# Designing a minibinder against a RelE/ParE family toxin

A phenylalanine in a surface loop marks this site, offering an aromatic ring beside a nonpolar patch of strands bordered by arginines. The target is a type II toxin-antitoxin system RelE/ParE family toxin from Alphaproteobacteria, and the binder is a helical protein of 63 residues. Every structure and binding outcome here comes from computational prediction rather than measurement.

Target sequence: MTFRIVFRASARRDIEVLAGHSEIRWGKRQTRQYLDELESNIQQLVDNPLRYPEFEPRPNLRRMNCGRHAVFYAVEEGRIEIVRVLHVASDLNQLI

Starting binder: MNEEILLGFNAMPALLEDVGDDEEAGREIFRQFEEYFRRKFGEKYAEIARELFENWLREVRAR

Predicted starting complex, target first:
């Protein structure tokens, strides 16, 4: 079965946000390299969509770690939907 | 800090954002994360998840 990658709007926004934060901290060159690696890992999902484990609280979502981010995706017939791209470790201020 | 705990606390609010102001969908996400946190990490973390959900619910209702 051939799969295609589809990005949910939330995932596109997540990527824009992480790119902006990365550019401020590390500059444009390192950000481009990171985004290229992220894209490459996402595209490789078509080769083995079930490779990465399910995200236990939401069994229909799977989690692929890439660098400092987790890519959450769903596998459907003929497509892989990228749902969210979230930082693996959060600022503890979010737990207030 | 356990990275699985931190990722969970990032994911729950992010998924709540995805449902906008749909309170029923938000509550279902909360129930799944509350059970997950309670089982995996203990009652303290389930209580924190509930506080995050209640804050989200309060904001939704204030719109």
């Amino acid at each position: 079965m051939t799969f295609r990658i589809v990005f949910r709007a939330s995932a596109r926004r997540d990527i824009e946000v992480l790119a902006g934060h990365s550019e401020i901290r590390w500059g444009k060159r390192q950000t481009r390299q990171y985004l290229d690696e992220l894209e490459s890992n996402i595209q490789q999902l078509v080769d083995n969509p079930l490779r990465y484990p399910e995200f236990e609280p939401r069994p229909n979502l799977r989690r692929m770690n890439c660098g400092r981010h987790a890519v959450f995706y769903a596998v459907e017939e003929g497509r892989i939907e990228i749902v969210r791209v979230l930082h693996v470790a959060s600022d503890l201020n979010q737990l207030i | 800090m356990n990275e699985e705990i931190l990722l969970g606390f990032n994911a729950m609010p992010a998924l709540l954002e995805d449902v906008g102001d749909d309170e029923e969908a938000g509550r279902e996400i909360f129930r799944q994360f509350e059970e997950y946190f309670r089982r995996k990490f203990g009652e303290k973390y389930a209580e924190i998840a509930r506080e995050l959900f209640e804050n989200w619910l309060r904001e939704v209702r204030a719109r």

In the binder's first helix, L7 rests on target R63, A70 and F72, A11 meets target F55, and E17 and D18 pair with target arginines. In the second helix, Q32, F33 and Y36 cover the target loop from F55 to R58. Each step modifies the best design so far, and only improvements are carried forward.

## 1. L7I+A11G+Y36F

L7I+A11G+Y36F is computed to be strongly unfavorable, leaving no reliable bound pose. Isoleucine changes the shape facing target A70 and F72, glycine removes the methyl against target F55, and phenylalanine drops a hydroxyl near target E56 and P57. Glycine may also loosen the first helix, but the three effects cannot be separated.

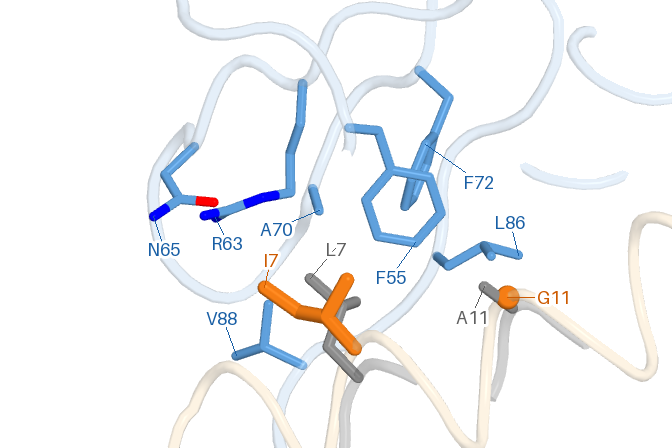
L7I and A11G near target F55, R63, A70 and F72, with old side chains gray, new ones orange and target residues blue. In every panel, a dashed line is a polar contact in that particular model; only those that persist from model to model count as bonds in the text.

## 2. Y36E+E51L

With Y36E+E51L, predicted binding is greatly reduced and the binder's placement becomes uncertain. Binder Y36 lies against target E56 and P57, so glutamate plausibly trades ring packing for charge repulsion. Binder E51, in the third helix, has no lasting target contact to lose.

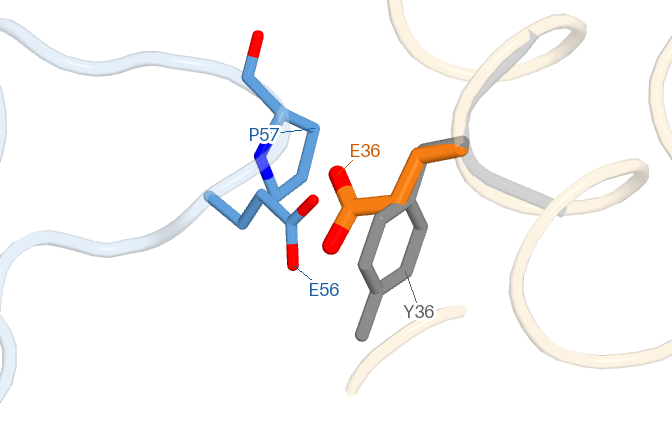
Y36E overlaid on the earlier pose, beside target E56 and P57.

## 3. I29K+F33M+E51R

Predicted binding is sharply reduced by I29K+F33M+E51R, and no clear complex emerges. Binder F33 spans target F55, P57 and R58, a surface that flexible methionine may cover poorly. Lysine at binder position 29 could also repel target R58, which the isoleucine only grazes. Position 51 lies outside the interface.

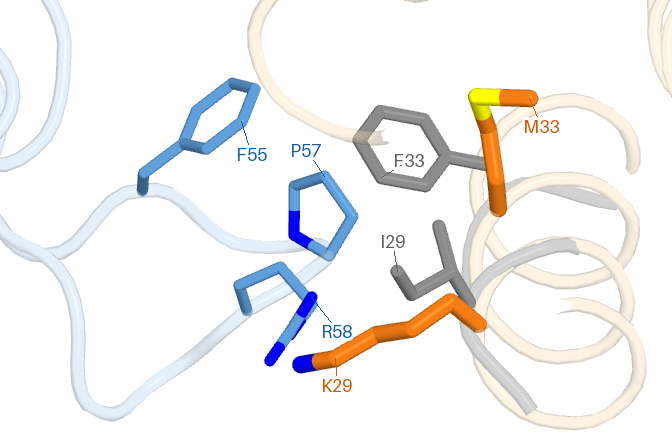
F33M and I29K overlaid on the earlier pose, with target F55, P57 and R58.

## 4. E3P+G8H+N10R

E3P+G8H+N10R is computed to be favorable and becomes the best design so far. Where glycine has no steady partner, binder H8 lies against target F55 and hydrogen-bonds to the backbone of target E56. Binder R10 keeps the hydrogen bond to the target H87 backbone but gives up packing on target S90, while P3 only brushes target V88.

Elsewhere, binder M1 and A14 gain packing on target L92 and R84, respectively, and binder K40 loses its salt bridge to target E56. The new histidine ring is a plausible source of the gain, although it is not tested alone.

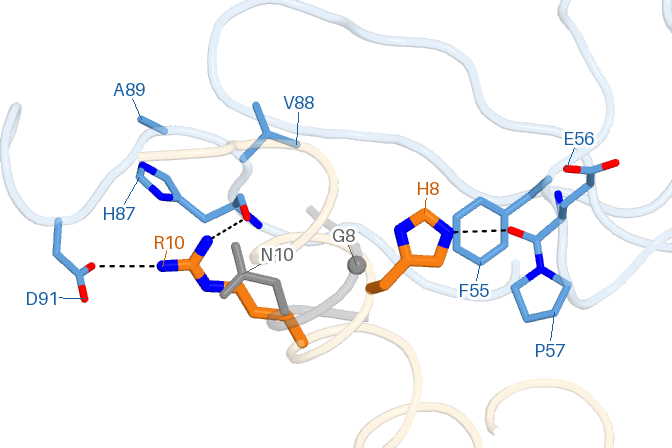
N10R and G8H with target F55, E56, P57 and H87.

## 5. F41R+N55Q

After F41R+N55Q, predicted binding is greatly reduced, with no dependable pose. Neither original residue steadily touches the target, so contacts do not explain the result. Replacing a second-helix phenylalanine with a charge might disturb the binder's own fold.

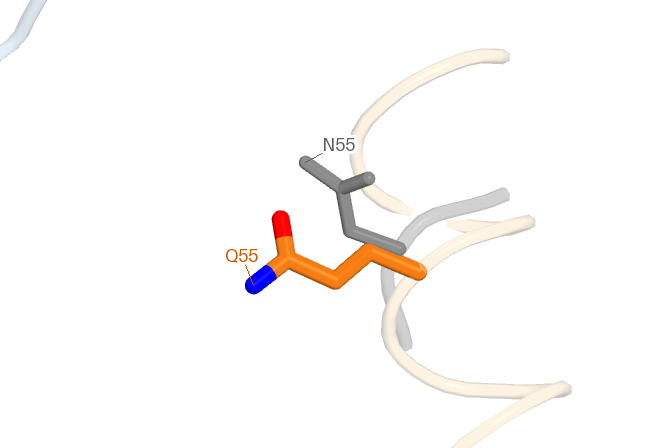
N55Q, with no target residue near enough to draw.

## 6. A11V+F33A

The pair A11V+F33A is computed to be highly unfavorable, and the binder finds no convincing position. Both original residues touch target F55, from different helices. Valine may crowd that ring, while alanine at position 33 probably leaves much of the target loop uncovered.

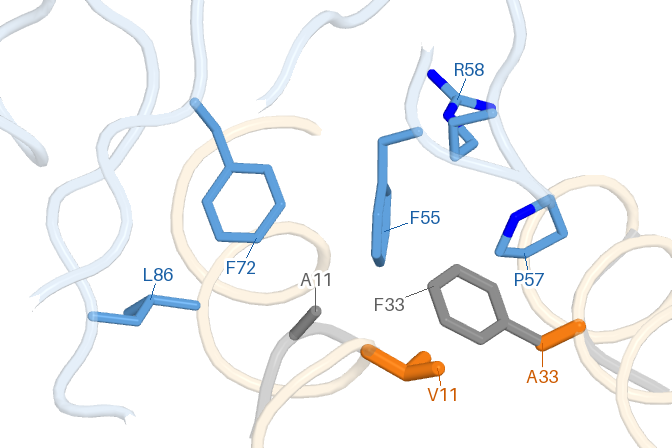
F33A and A11V superposed on the earlier pose, near target F55, P57, R58 and F72.

## 7. L6H+Q32Y+F33V

L6H+Q32Y+F33V leaves predicted binding much reduced and the complex poorly defined. Histidine replaces a leucine resting on target S90, and tyrosine replaces a glutamine that hydrogen-bonds to target R58. Valine, like methionine and alanine before it, lacks the broad ring that binder F33 presents to the loop.

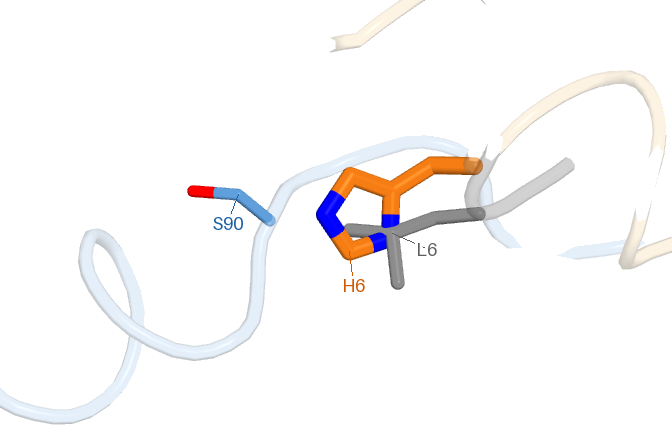
L6H placed on the earlier pose, beside target S90.

## 8. E4Q+R10K+L15I

Predicted binding is severely reduced with E4Q+R10K+L15I, and no trustworthy pose remains. Glutamine removes the charge pairing binder E4 with target R63. Lysine may miss the hydrogen bond to the target H87 backbone, and isoleucine may fit less well against target R58 and L61. Conservative edits can be costly in combination.

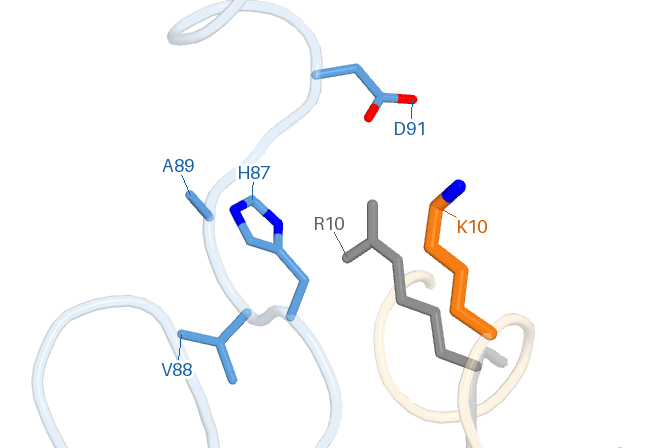
R10K placed on the earlier pose, with target H87, V88, A89 and D91.

## 9. P3K+L15Q+K40R

This step, P3K+L15Q+K40R, is computed to be very unfavorable, leaving the binding mode unresolved. Binder P3 and K40 only skim the target, whereas L15 sits against target R58 and L61. A polar amide in that packed position is therefore the likeliest problem.

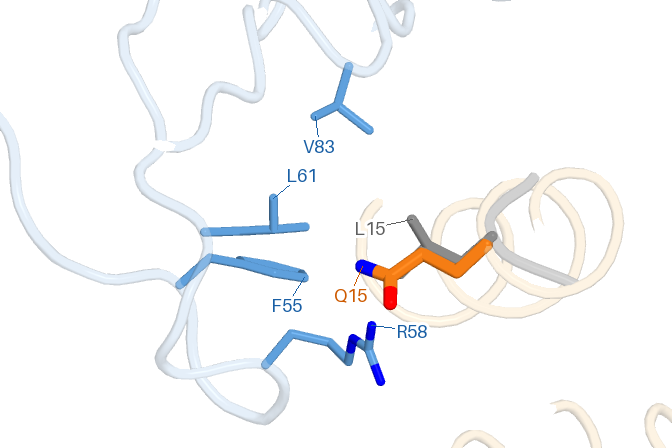
L15Q overlaid on the earlier pose, among target F55, R58, L61 and V83.

## 10. L7F+Y36N

With L7F+Y36N, predicted binding is heavily reduced and the pose is unreliable. Phenylalanine may be too bulky for the space by target R63, A70 and F72. Asparagine, meanwhile, offers target E56 and P57 much less surface than tyrosine does.

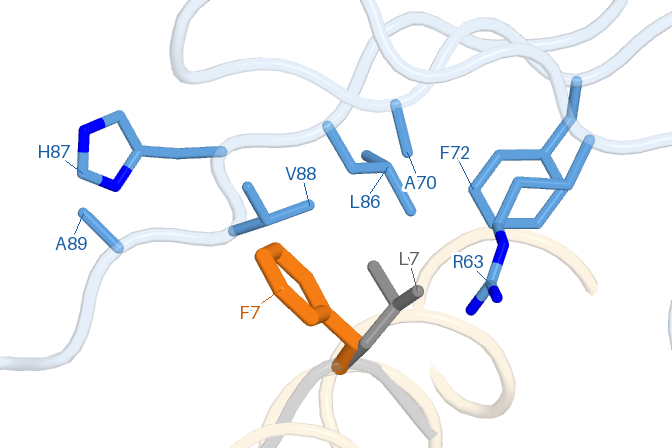
L7F superposed on the earlier pose, near target R63, A70, F72 and V88.

## 11. I29S+Q32D

I29S+Q32D is computed to be strongly unfavorable, giving no well-defined complex. In the best design so far, binder I29 leans on target R58, and binder Q32 hydrogen-bonds to it while touching target P57. Aspartate complements arginine in charge, but both replacements are shorter and may fail to reach.

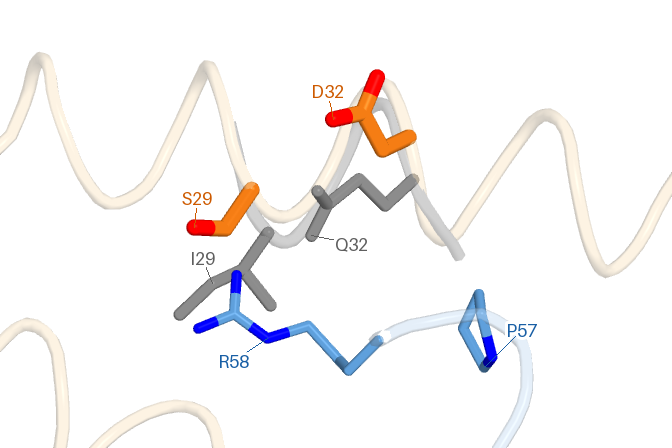
Q32D and I29S placed on the earlier pose, with target P57 and R58.

## 12. M1L+E4D

Predicted binding is reduced by M1L+E4D. Aspartate preserves the salt bridge to target R63, but leucine loses the methionine's packing on target L92 and only grazes target S90. Either that loss or the shorter acid's geometry could be responsible.

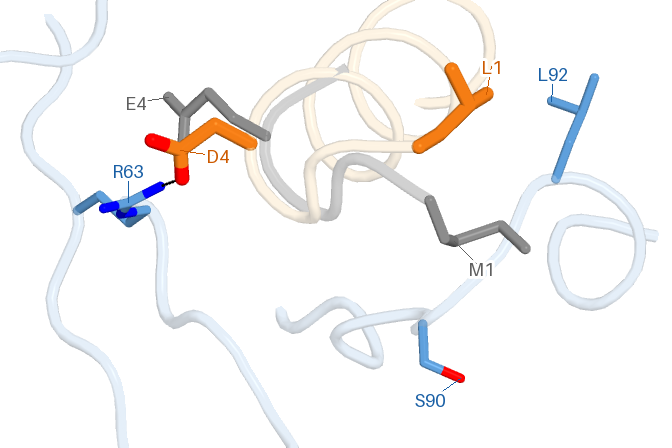
M1L and E4D with target R63, S90 and L92.

## 13. P13L+E51A

With P13L+E51A, predicted binding is greatly improved, and this becomes the best design so far. Neither position steadily contacts the target, before or after. Elsewhere, binder P3 gains packing on target A89, binder H8 reaches target P57, and binder K40 recovers its salt bridge to target E56. Binder M1 leaves target L92, and H8 loses its hydrogen bond to the target backbone.

Proline interrupts helical hydrogen bonding, so leucine may steady the first helix, which carries much of the interface. Alanine may also help the third helix, and neither edit can take sole credit.

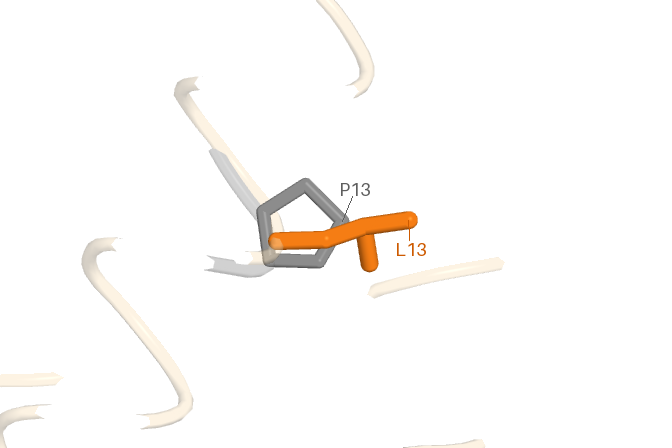
P13L, with no target residue close enough to show.

## 14. D18E+K40Q

D18E+K40Q is computed to be highly unfavorable. Glutamate keeps the salt bridges to target R8 and R84 and the hydrogen bond to target S10. Glutamine loses the salt bridge to target E56, and binder P3 slips off target A89. The missing charge pair may matter, though step 4 tolerates its loss; the longer acid might also shift the first helix.

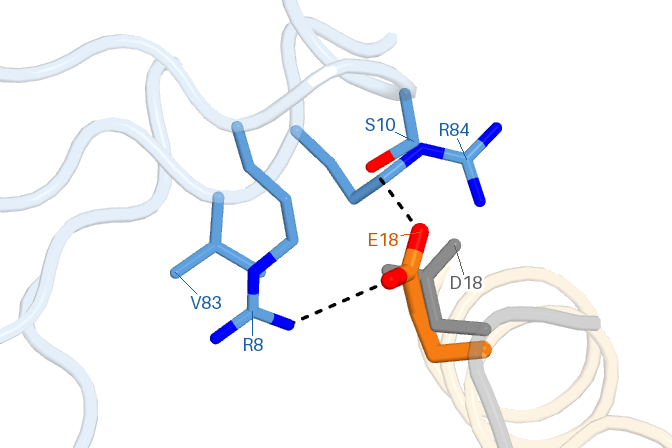
D18E with target R8, S10, V83 and R84.

## 15. E4M+L7I

Predicted binding is sharply reduced after E4M+L7I. Methionine forfeits the salt bridge to target R63, while isoleucine keeps target A70 and F72 but loses target R63 and V88. Binder A11 gains target F72, and binder P3 loses target A89. Both edits withdraw from the same arginine, which may explain the cost.

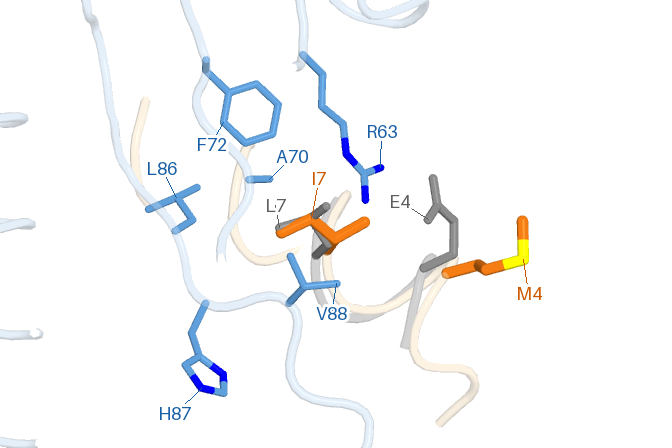
L7I and E4M with target R63, A70, F72 and V88.

## 16. L15R+Y36V

L15R+Y36V is computed to be very unfavorable, with no credible pose. Arginine brings a positive charge to where leucine nestles against target R58 and L61, probably suiting neither. Valine removes the ring covering target E56 and P57.

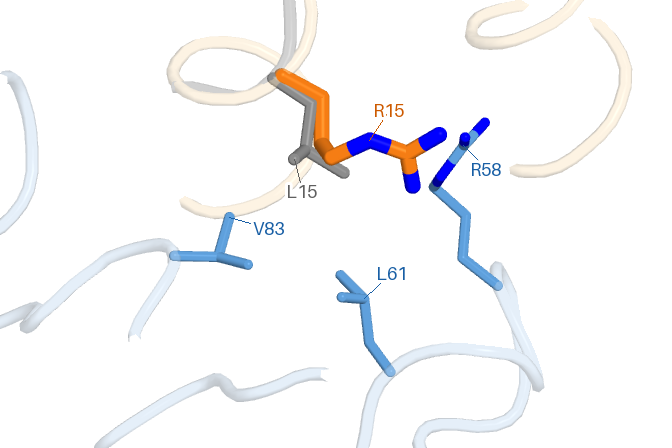
L15R overlaid on the earlier pose, near target R58, L61 and V83.

## What this target wants

The best design overall comes from step 13 and carries E3P+G8H+N10R+P13L+E51A. Its predicted binding is greatly improved over the start, and its interface is modelled with confidence.

Final binder: MNPEILLHFRAMLALLEDVGDDEEAGREIFRQFEEYFRRKFGEKYAEIARALFENWLREVRAR

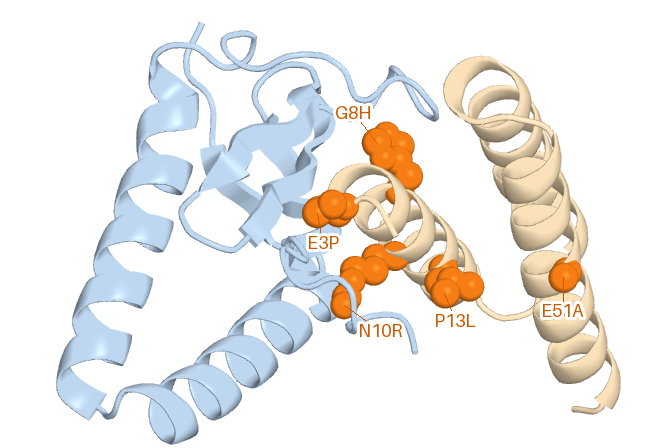
The whole final complex, with the target pale blue, the binder pale orange and side chains that differ from the start as orange spheres.

The predictions favor rings against the target's F55 to R58 loop, supplied by binder H8, F33 and Y36, with small A11 beside target F55. They favor leucine at binder position 7, against target R63, A70, F72 and V88, and at position 15, against target R58 and L61. Binder P3 rests on target A89 and S90, and binder A14 fits against target R84 and L86.

Around this center, they favor matched polar groups: binder E4 for target R63, E17 for target R84, D18 for target R8, S10 and R84, Q32 for target R58, and K40 for target E56. Away from the interface, helix-friendly L13 and A51 are favored together.

Because every edit comes with others, the warnings are inferences. The predictions argue against replacing binder F33 or Y36, resizing A11, reshaping L7 or L15, making position 15 polar, shortening I29 and Q32, or neutralizing E4 or K40.